# Substitutions at a nanobody interface with an RNA-binding protein

The target was an RNA-binding protein from Candidatus Cloacimonadota, possibly a single domain of it.

Target sequence: MSSFVKISSIIENLIQNLSEKGFSREIKTAFLWRRIVGDILDNKTRILKLDNDVLYILVENNIWLQELVLKKTEILDRLNSQLDPPYQIKNIIFSLSSKKITA

Starting nanobody, numbered sequentially along its chain: QVQLVESGGGLVQAGGSLRLSCAASGFTFSSQKMWWYRQAPGKEREWVAAIGPSGSTTWYADSVKGRFTISRDNAKNTVYLQMNSLKPEDTAVYYCNVTVLDSSGLLRPYWGQGTQVTVSA

Modelled complex:
């Protein structure tokens, strides 16, 4: 075993803390987004809202929107793997942003 | 590397019982929620049960509530599914599942190869 704490262990602990501290589903989703879509797509997106079990995501341009639409089921499955069954997200809606998205 | 190995499936008569096991390795088992799914012939995979990291919180699909019990032994890195009062409708391949961070820091799903459960009338 390495004498240093692995970065994955730190992130796993943060994910577990989200569950234990009673954070809203919206806050949990915001923490999880980067770990699911990766740094590049995270920098080109912004979570607009989570409403009626539907996650609304603003996307910087159509190229990234097409990429995200193709991955929707995978993204949803990964998000829901970290949420308790009663609080599952049922859908993601991607929309183009009228302005550049900053990280 | 993450591995999940299911066992305990078989052929059983309706009303009978089976206990499935899923031996896990390659991740910090005690910090992860664990899931059971099943897939019947010609149908989509469906969720069956889930259990929180400590084992104190469990969730069940309506179709199995009261008949199936999910449990875990964190010392043995194993999750279990006790299936009682089995019905022909329970016939399926049963999979355990976890989603954990990979080496790139991304959440990735991992599945076992599954174990066949067949319930005869």

All structures and effects reported here came from computational prediction rather than measurement.

## The three binding loops

The first variant carried asparagine in place of the binder's Gln32 (CDR1) and glutamine in place of Arg108 (CDR3), and once these were introduced it became a tighter predicted binder. Arg108 had lain near the target's Arg78, whereas Gln108 hydrogen-bonded to it; Asn32 only grazed target Glu12 and Gln16. Relief of charge repulsion was a plausible cause, although neither substitution was tested alone. Both were kept in the incumbent, the best design so far.

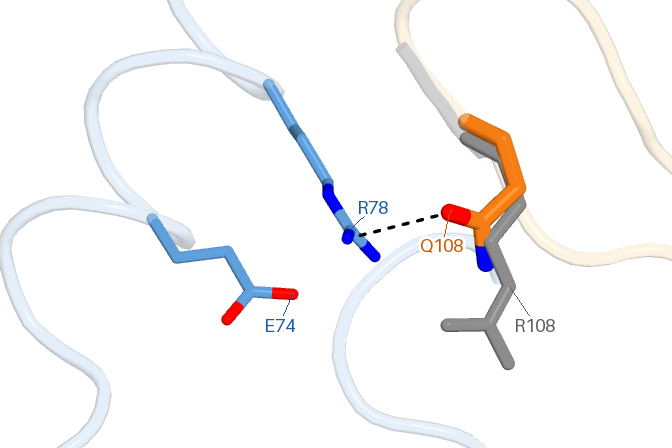
Glutamine (orange) in place of Arg108 (gray), with target Glu74 and Arg78 (blue). The close-ups each come from a single predicted structure, whose polar contacts are dashed; a bond that most other predictions lack is treated as absent in the text.

With proline in place of Ser54 in CDR2, the modelled interaction gained strength over the incumbent. Serine had brushed the target's Glu20, and proline made no lasting contact, although binder Ser31 gained a hydrogen bond to target Asn13. The local contacts did not explain the gain, which may have reflected a stiffer loop. Pro54 was carried forward.

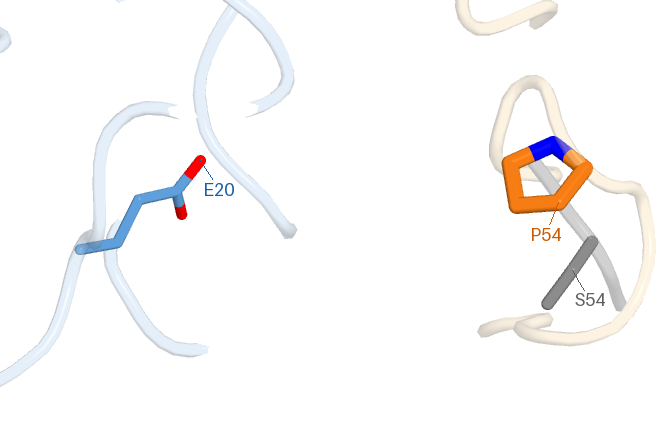
Proline in place of Ser54, with target Glu20.

With threonine in place of Ser31 in CDR1, the interface was predicted to become neither stronger nor weaker. The hydrogen bond to target Asn13 gave way to glancing contacts with Glu12 and Gln16, suggesting that this bond contributed little. Serine was retained.

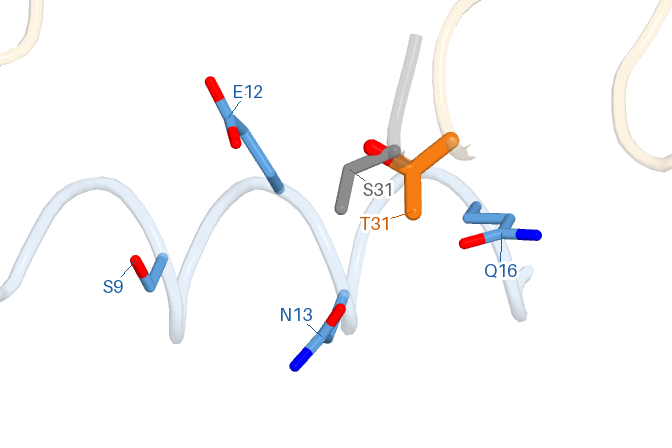
Threonine in place of Ser31, with target Glu12, Asn13 and Gln16.

When serine was put in place of Leu107 in CDR3, predicted affinity fell sharply. Leucine had rested against the target's Arg35, Ile36 and Gln82, while its backbone hydrogen-bonded to Arg78 and to the backbone of Arg35. The variant could not be placed reliably, perhaps because a small polar side chain could not cover this helical surface, and it was discarded.

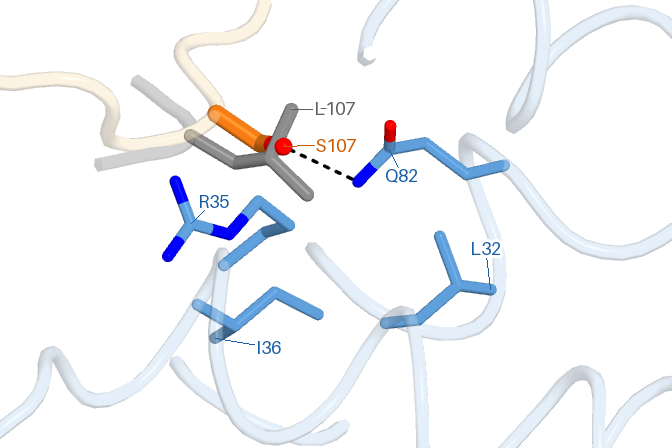
Serine in place of Leu107, with target Arg35, Ile36 and Gln82.

Once CDR3 received phenylalanine in place of Leu101 and leucine in place of Gly105, the nanobody became a weaker predicted binder. Leu101 had lain against target Ser8, Ile11, Glu12 and Arg35; phenylalanine reached Ile15 but lost Ser8 and a backbone hydrogen bond to Glu12. Leu105 added packing against target Phe4, Ile7, Ser8 and Ile11, and binder Ser31 gained a backbone hydrogen bond to target Gln16. This variant alone could not assign the loss to either substitution, and neither was kept.

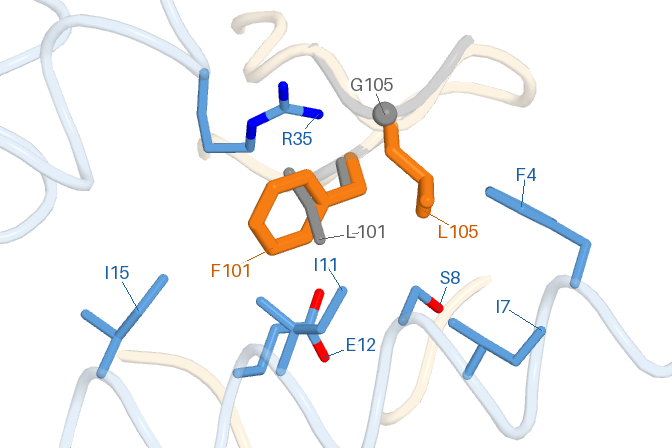
Phenylalanine in place of Leu101 and leucine in place of Gly105, with target Phe4, Ile7, Ile11 and Ile15.

With histidine in place of Ser31 and isoleucine in place of Asp102 (CDR3), the computed interaction lost much strength against the incumbent. His31 only skimmed target Glu12, Asn13 and Gln16, and Ile102 grazed target Ser8, where aspartate had made no stable contact. The hydrogen bonds from binder residues 31 and 108 to target Asn13 and Arg78 disappeared. These changes did not readily explain so large a loss, and the pair was dropped.

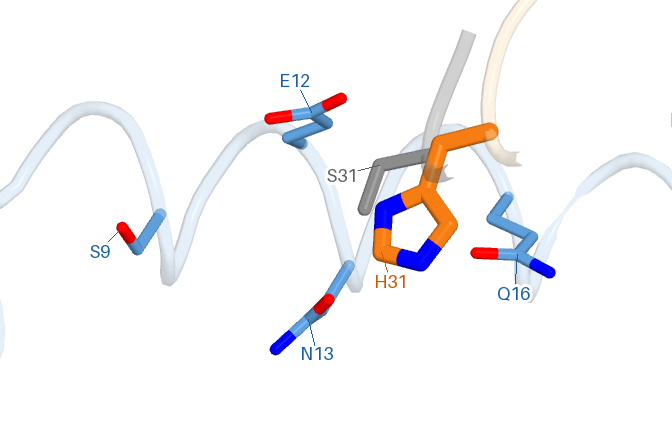
Histidine in place of Ser31, with target Glu12, Asn13 and Gln16.

## The target's helices and the loop around Asp84

With histidine in place of Thr99 and serine in place of Leu106, both in CDR3, the interface was predicted to become far weaker. Thr99 had hydrogen-bonded to target Ser81 and, through the backbone, to Gln82, while Leu106 had leaned on target Arg35. No dependable binding arrangement emerged. Crowding by histidine, loss of leucine packing or both could have been responsible, and the incumbent stood.

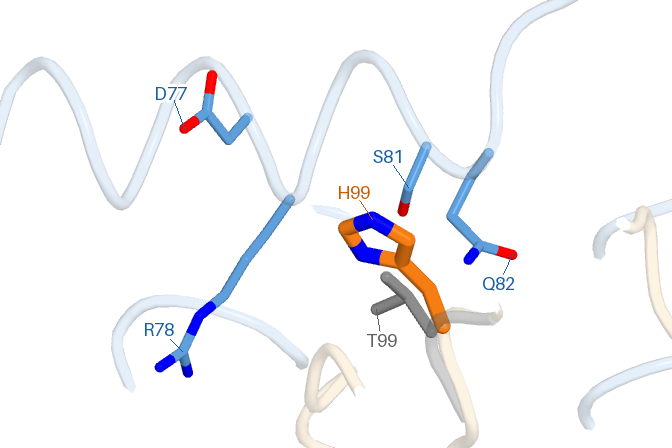
Histidine in place of Thr99, overlaid on the earlier pose, with target Ser81 and Gln82.

When phenylalanine alone was put in place of Leu101, predicted affinity fell. The ring kept leucine's packing partners and added target Ile15, but the backbone hydrogen bond to target Glu12 was lost. So were the hydrogen bonds from binder Ser31 and Thr99 to target Asn13 and Ser81, and the packing of binder Pro53 against target Gln16. The larger ring probably disturbed the binder's seating, which could also account for the earlier result with Leu105. Leu101 was retained.

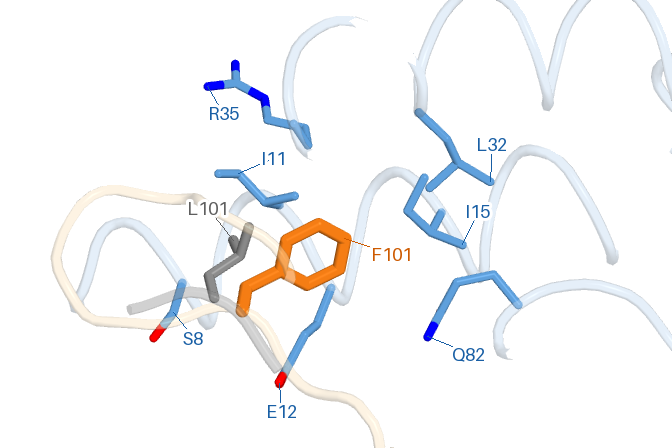
Phenylalanine in place of Leu101, with target Ser8, Ile11, Glu12 and Ile15.

Once methionine was introduced in place of Ser31 and leucine in place of Trp35, both in CDR1, the nanobody became a much weaker predicted binder. Trp35 had covered target Ser81 and Pro85 and hydrogen-bonded to the Ser81 backbone. Leucine offers neither the broad ring nor its hydrogen-bond donor, which may explain why the model found no convincing complex, although methionine could have contributed. Both were rejected.

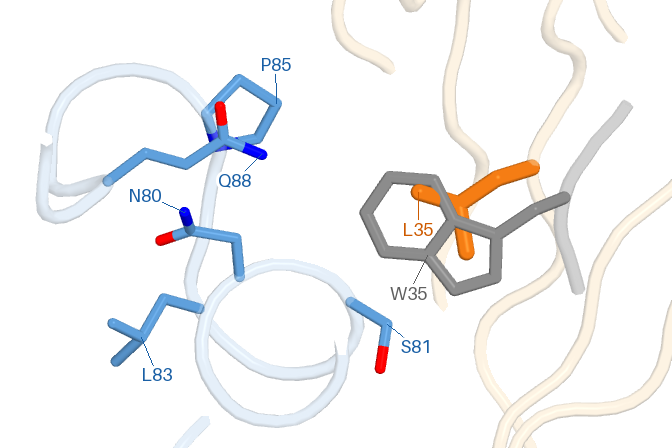
Leucine in place of Trp35, with target Ser81 and Pro85.

With arginine in place of Leu107, the modelled interaction lost a great deal of strength against the incumbent. Arginine formed a salt bridge with target Glu12, but the binder shifted and this residue left target Arg35 and Ile36. Binder Trp35 moved from target Ser81 to Gln88, and binder Ser31 lost its hydrogen bond. Together with the serine variant, this suggested that the site needed hydrophobic packing, for which a new charge pair could not compensate. Leucine stayed.

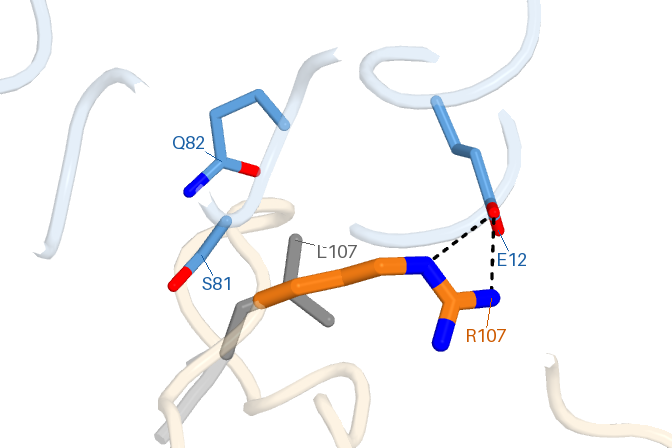
Arginine in place of Leu107, with the old binder overlaid on the new pose and target Glu12, Ser81 and Gln82.

## CDR3 and the target's N-terminal helix

With phenylalanine in place of Gly105, the interface was predicted to become stronger. The backbone hydrogen bond to target Arg35 survived, and the ring settled against target Phe4, Ile7, Ser8 and Ile11. The gain probably came from burying a largely hydrophobic helix face that glycine had left uncovered. Leucine had reached the same patch, but only alongside the unfavorable Phe101. This variant became the incumbent.

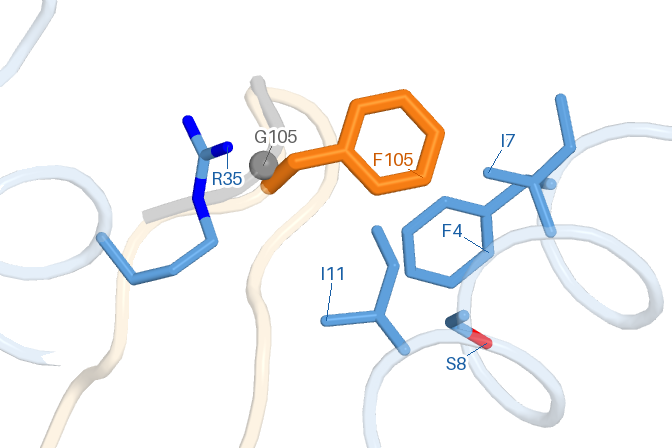
Phenylalanine in place of Gly105, with target Phe4, Ile7, Ser8, Ile11 and Arg35.

## CDR1 and the two sides of CDR3

When isoleucine was put in place of Lys33 (CDR1) and leucine in place of Thr99, predicted affinity fell steeply. Lys33 had run along target Gln82 and Leu83 to form a salt bridge with Asp84, and Thr99 had hydrogen-bonded to target Ser81. Neither hydrophobic replacement could supply those polar interactions, a likely reason that the complex could not be modelled reliably. Their separate effects were unresolved, and neither was kept.

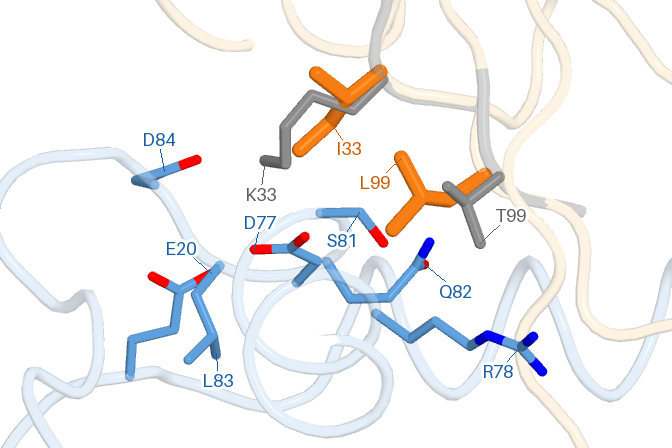
Isoleucine in place of Lys33 and leucine in place of Thr99, overlaid on the earlier pose, with target Ser81, Gln82 and Asp84.

Once tryptophan was introduced in place of Leu101, the nanobody became a far weaker predicted binder. Leucine had fitted against target Ser8, Ile11 and Glu12, whereas the variant had no trustworthy placement. Since tryptophan fared worse than phenylalanine had, the site appeared to have limited room, and leucine was again retained.

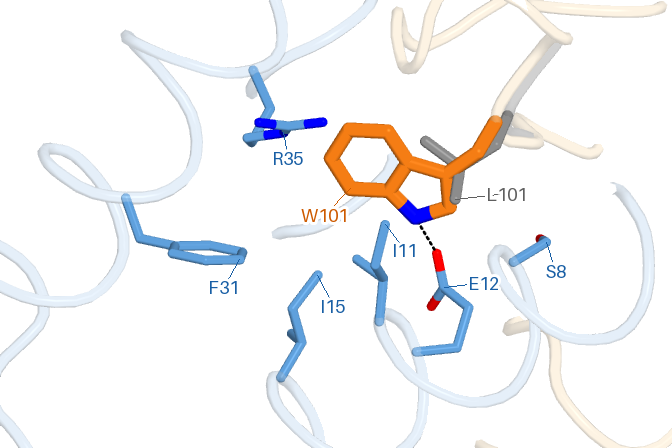
Tryptophan in place of Leu101, with target Ser8, Ile11, Glu12 and Ile15.

With valine in place of Pro109 in CDR3, the computed interaction lost much of the incumbent's strength. Valine still met the target's Arg78, but binder Lys33 lost its packing against target Gln82 and Leu83. The local contact did not explain the loss; proline may have held the loop in a shape that seated the rest of the binder. Valine was rejected.

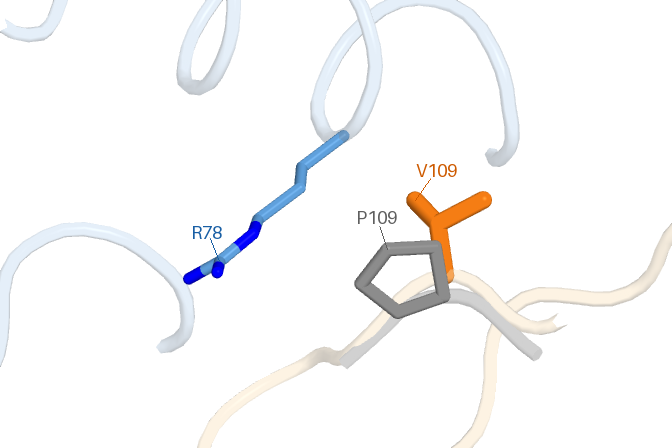
Valine in place of Pro109, with target Arg78.

With glutamine in place of Lys33, the interface was predicted to become much weaker. Glutamine is polar but uncharged, so it could not reproduce the salt bridge to target Asp84, and the binder's position became uncertain. This single substitution pointed to a need for lysine's charge, and perhaps its reach. The incumbent was unchanged.

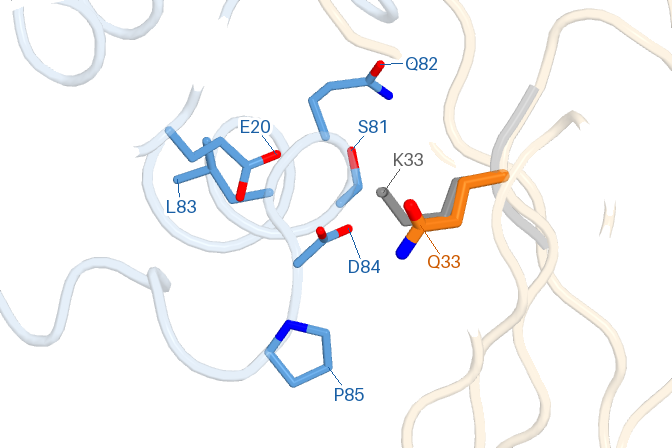
Glutamine in place of Lys33, overlaid on the earlier pose, with target Gln82, Leu83 and Asp84.

When tryptophan was put in place of Pro109, predicted affinity dropped sharply. The ring touched target Asp77 as well as Arg78, but binder Asn32 lost the hydrogen bond it made to target Glu12 in the incumbent, and Lys33 again parted from target Gln82 and Leu83. As with valine, losses elsewhere suggested a structural role for proline, which was retained.

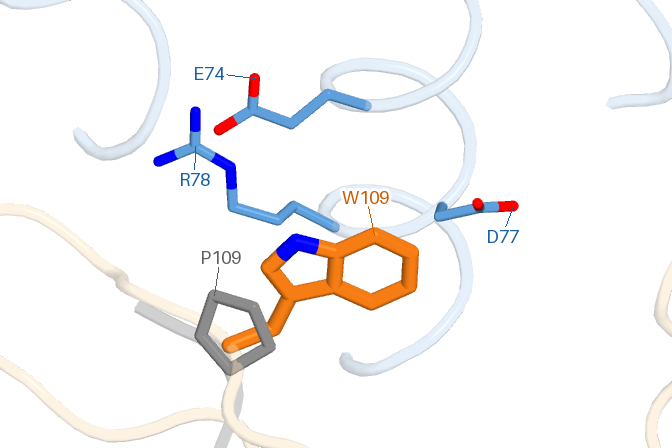
Tryptophan in place of Pro109, with target Glu74, Asp77 and Arg78.

## The interface as a whole

The best design combined Asn32, Pro54, Phe105 and Gln108. It was predicted to bind far better than the starting nanobody, through a confidently modelled interface.

Final sequence: QVQLVESGGGLVQAGGSLRLSCAASGFTFSSNKMWWYRQAPGKEREWVAAIGPPGSTTWYADSVKGRFTISRDNAKNTVYLQMNSLKPEDTAVYYCNVTVLDSSFLLQPYWGQGTQVTVSA

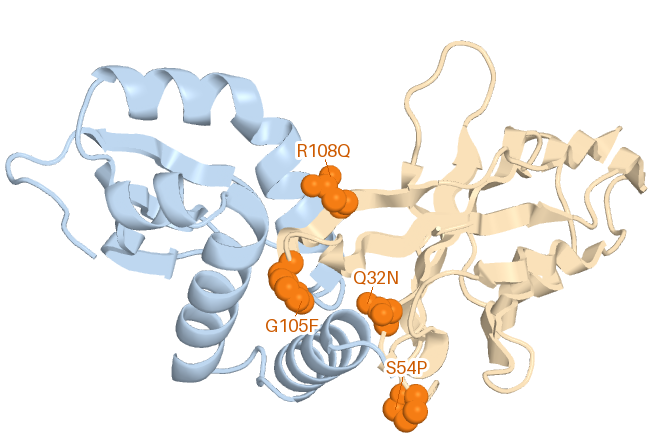
The final complex, with the target in pale blue, the binder in pale orange and the side chains that differ from the start as orange spheres.

The predictions favored a hydrophobic CDR3 against the target's helices: leucine at 101 and 107, and phenylalanine at 105 over target Phe4, Ile7 and Ile11. Along target residues 81 to 86, they favored lysine at binder position 33, paired with Asp84. The binder's Trp35 and Thr99 also engaged this stretch but were changed only in paired substitutions, while its Trp47 and Trp59 were never varied. Proline was preferred at binder positions 54 and 109, probably for loop shape, and a neutral hydrogen-bonding residue at 108 appeared to suit target Arg78.

The predictions disfavored aromatic bulk at binder position 101, small polar or positively charged residues at 107, loss of the charge at 33 and replacement of Pro109. Added contacts appeared to help only when the binder's existing fit was largely preserved.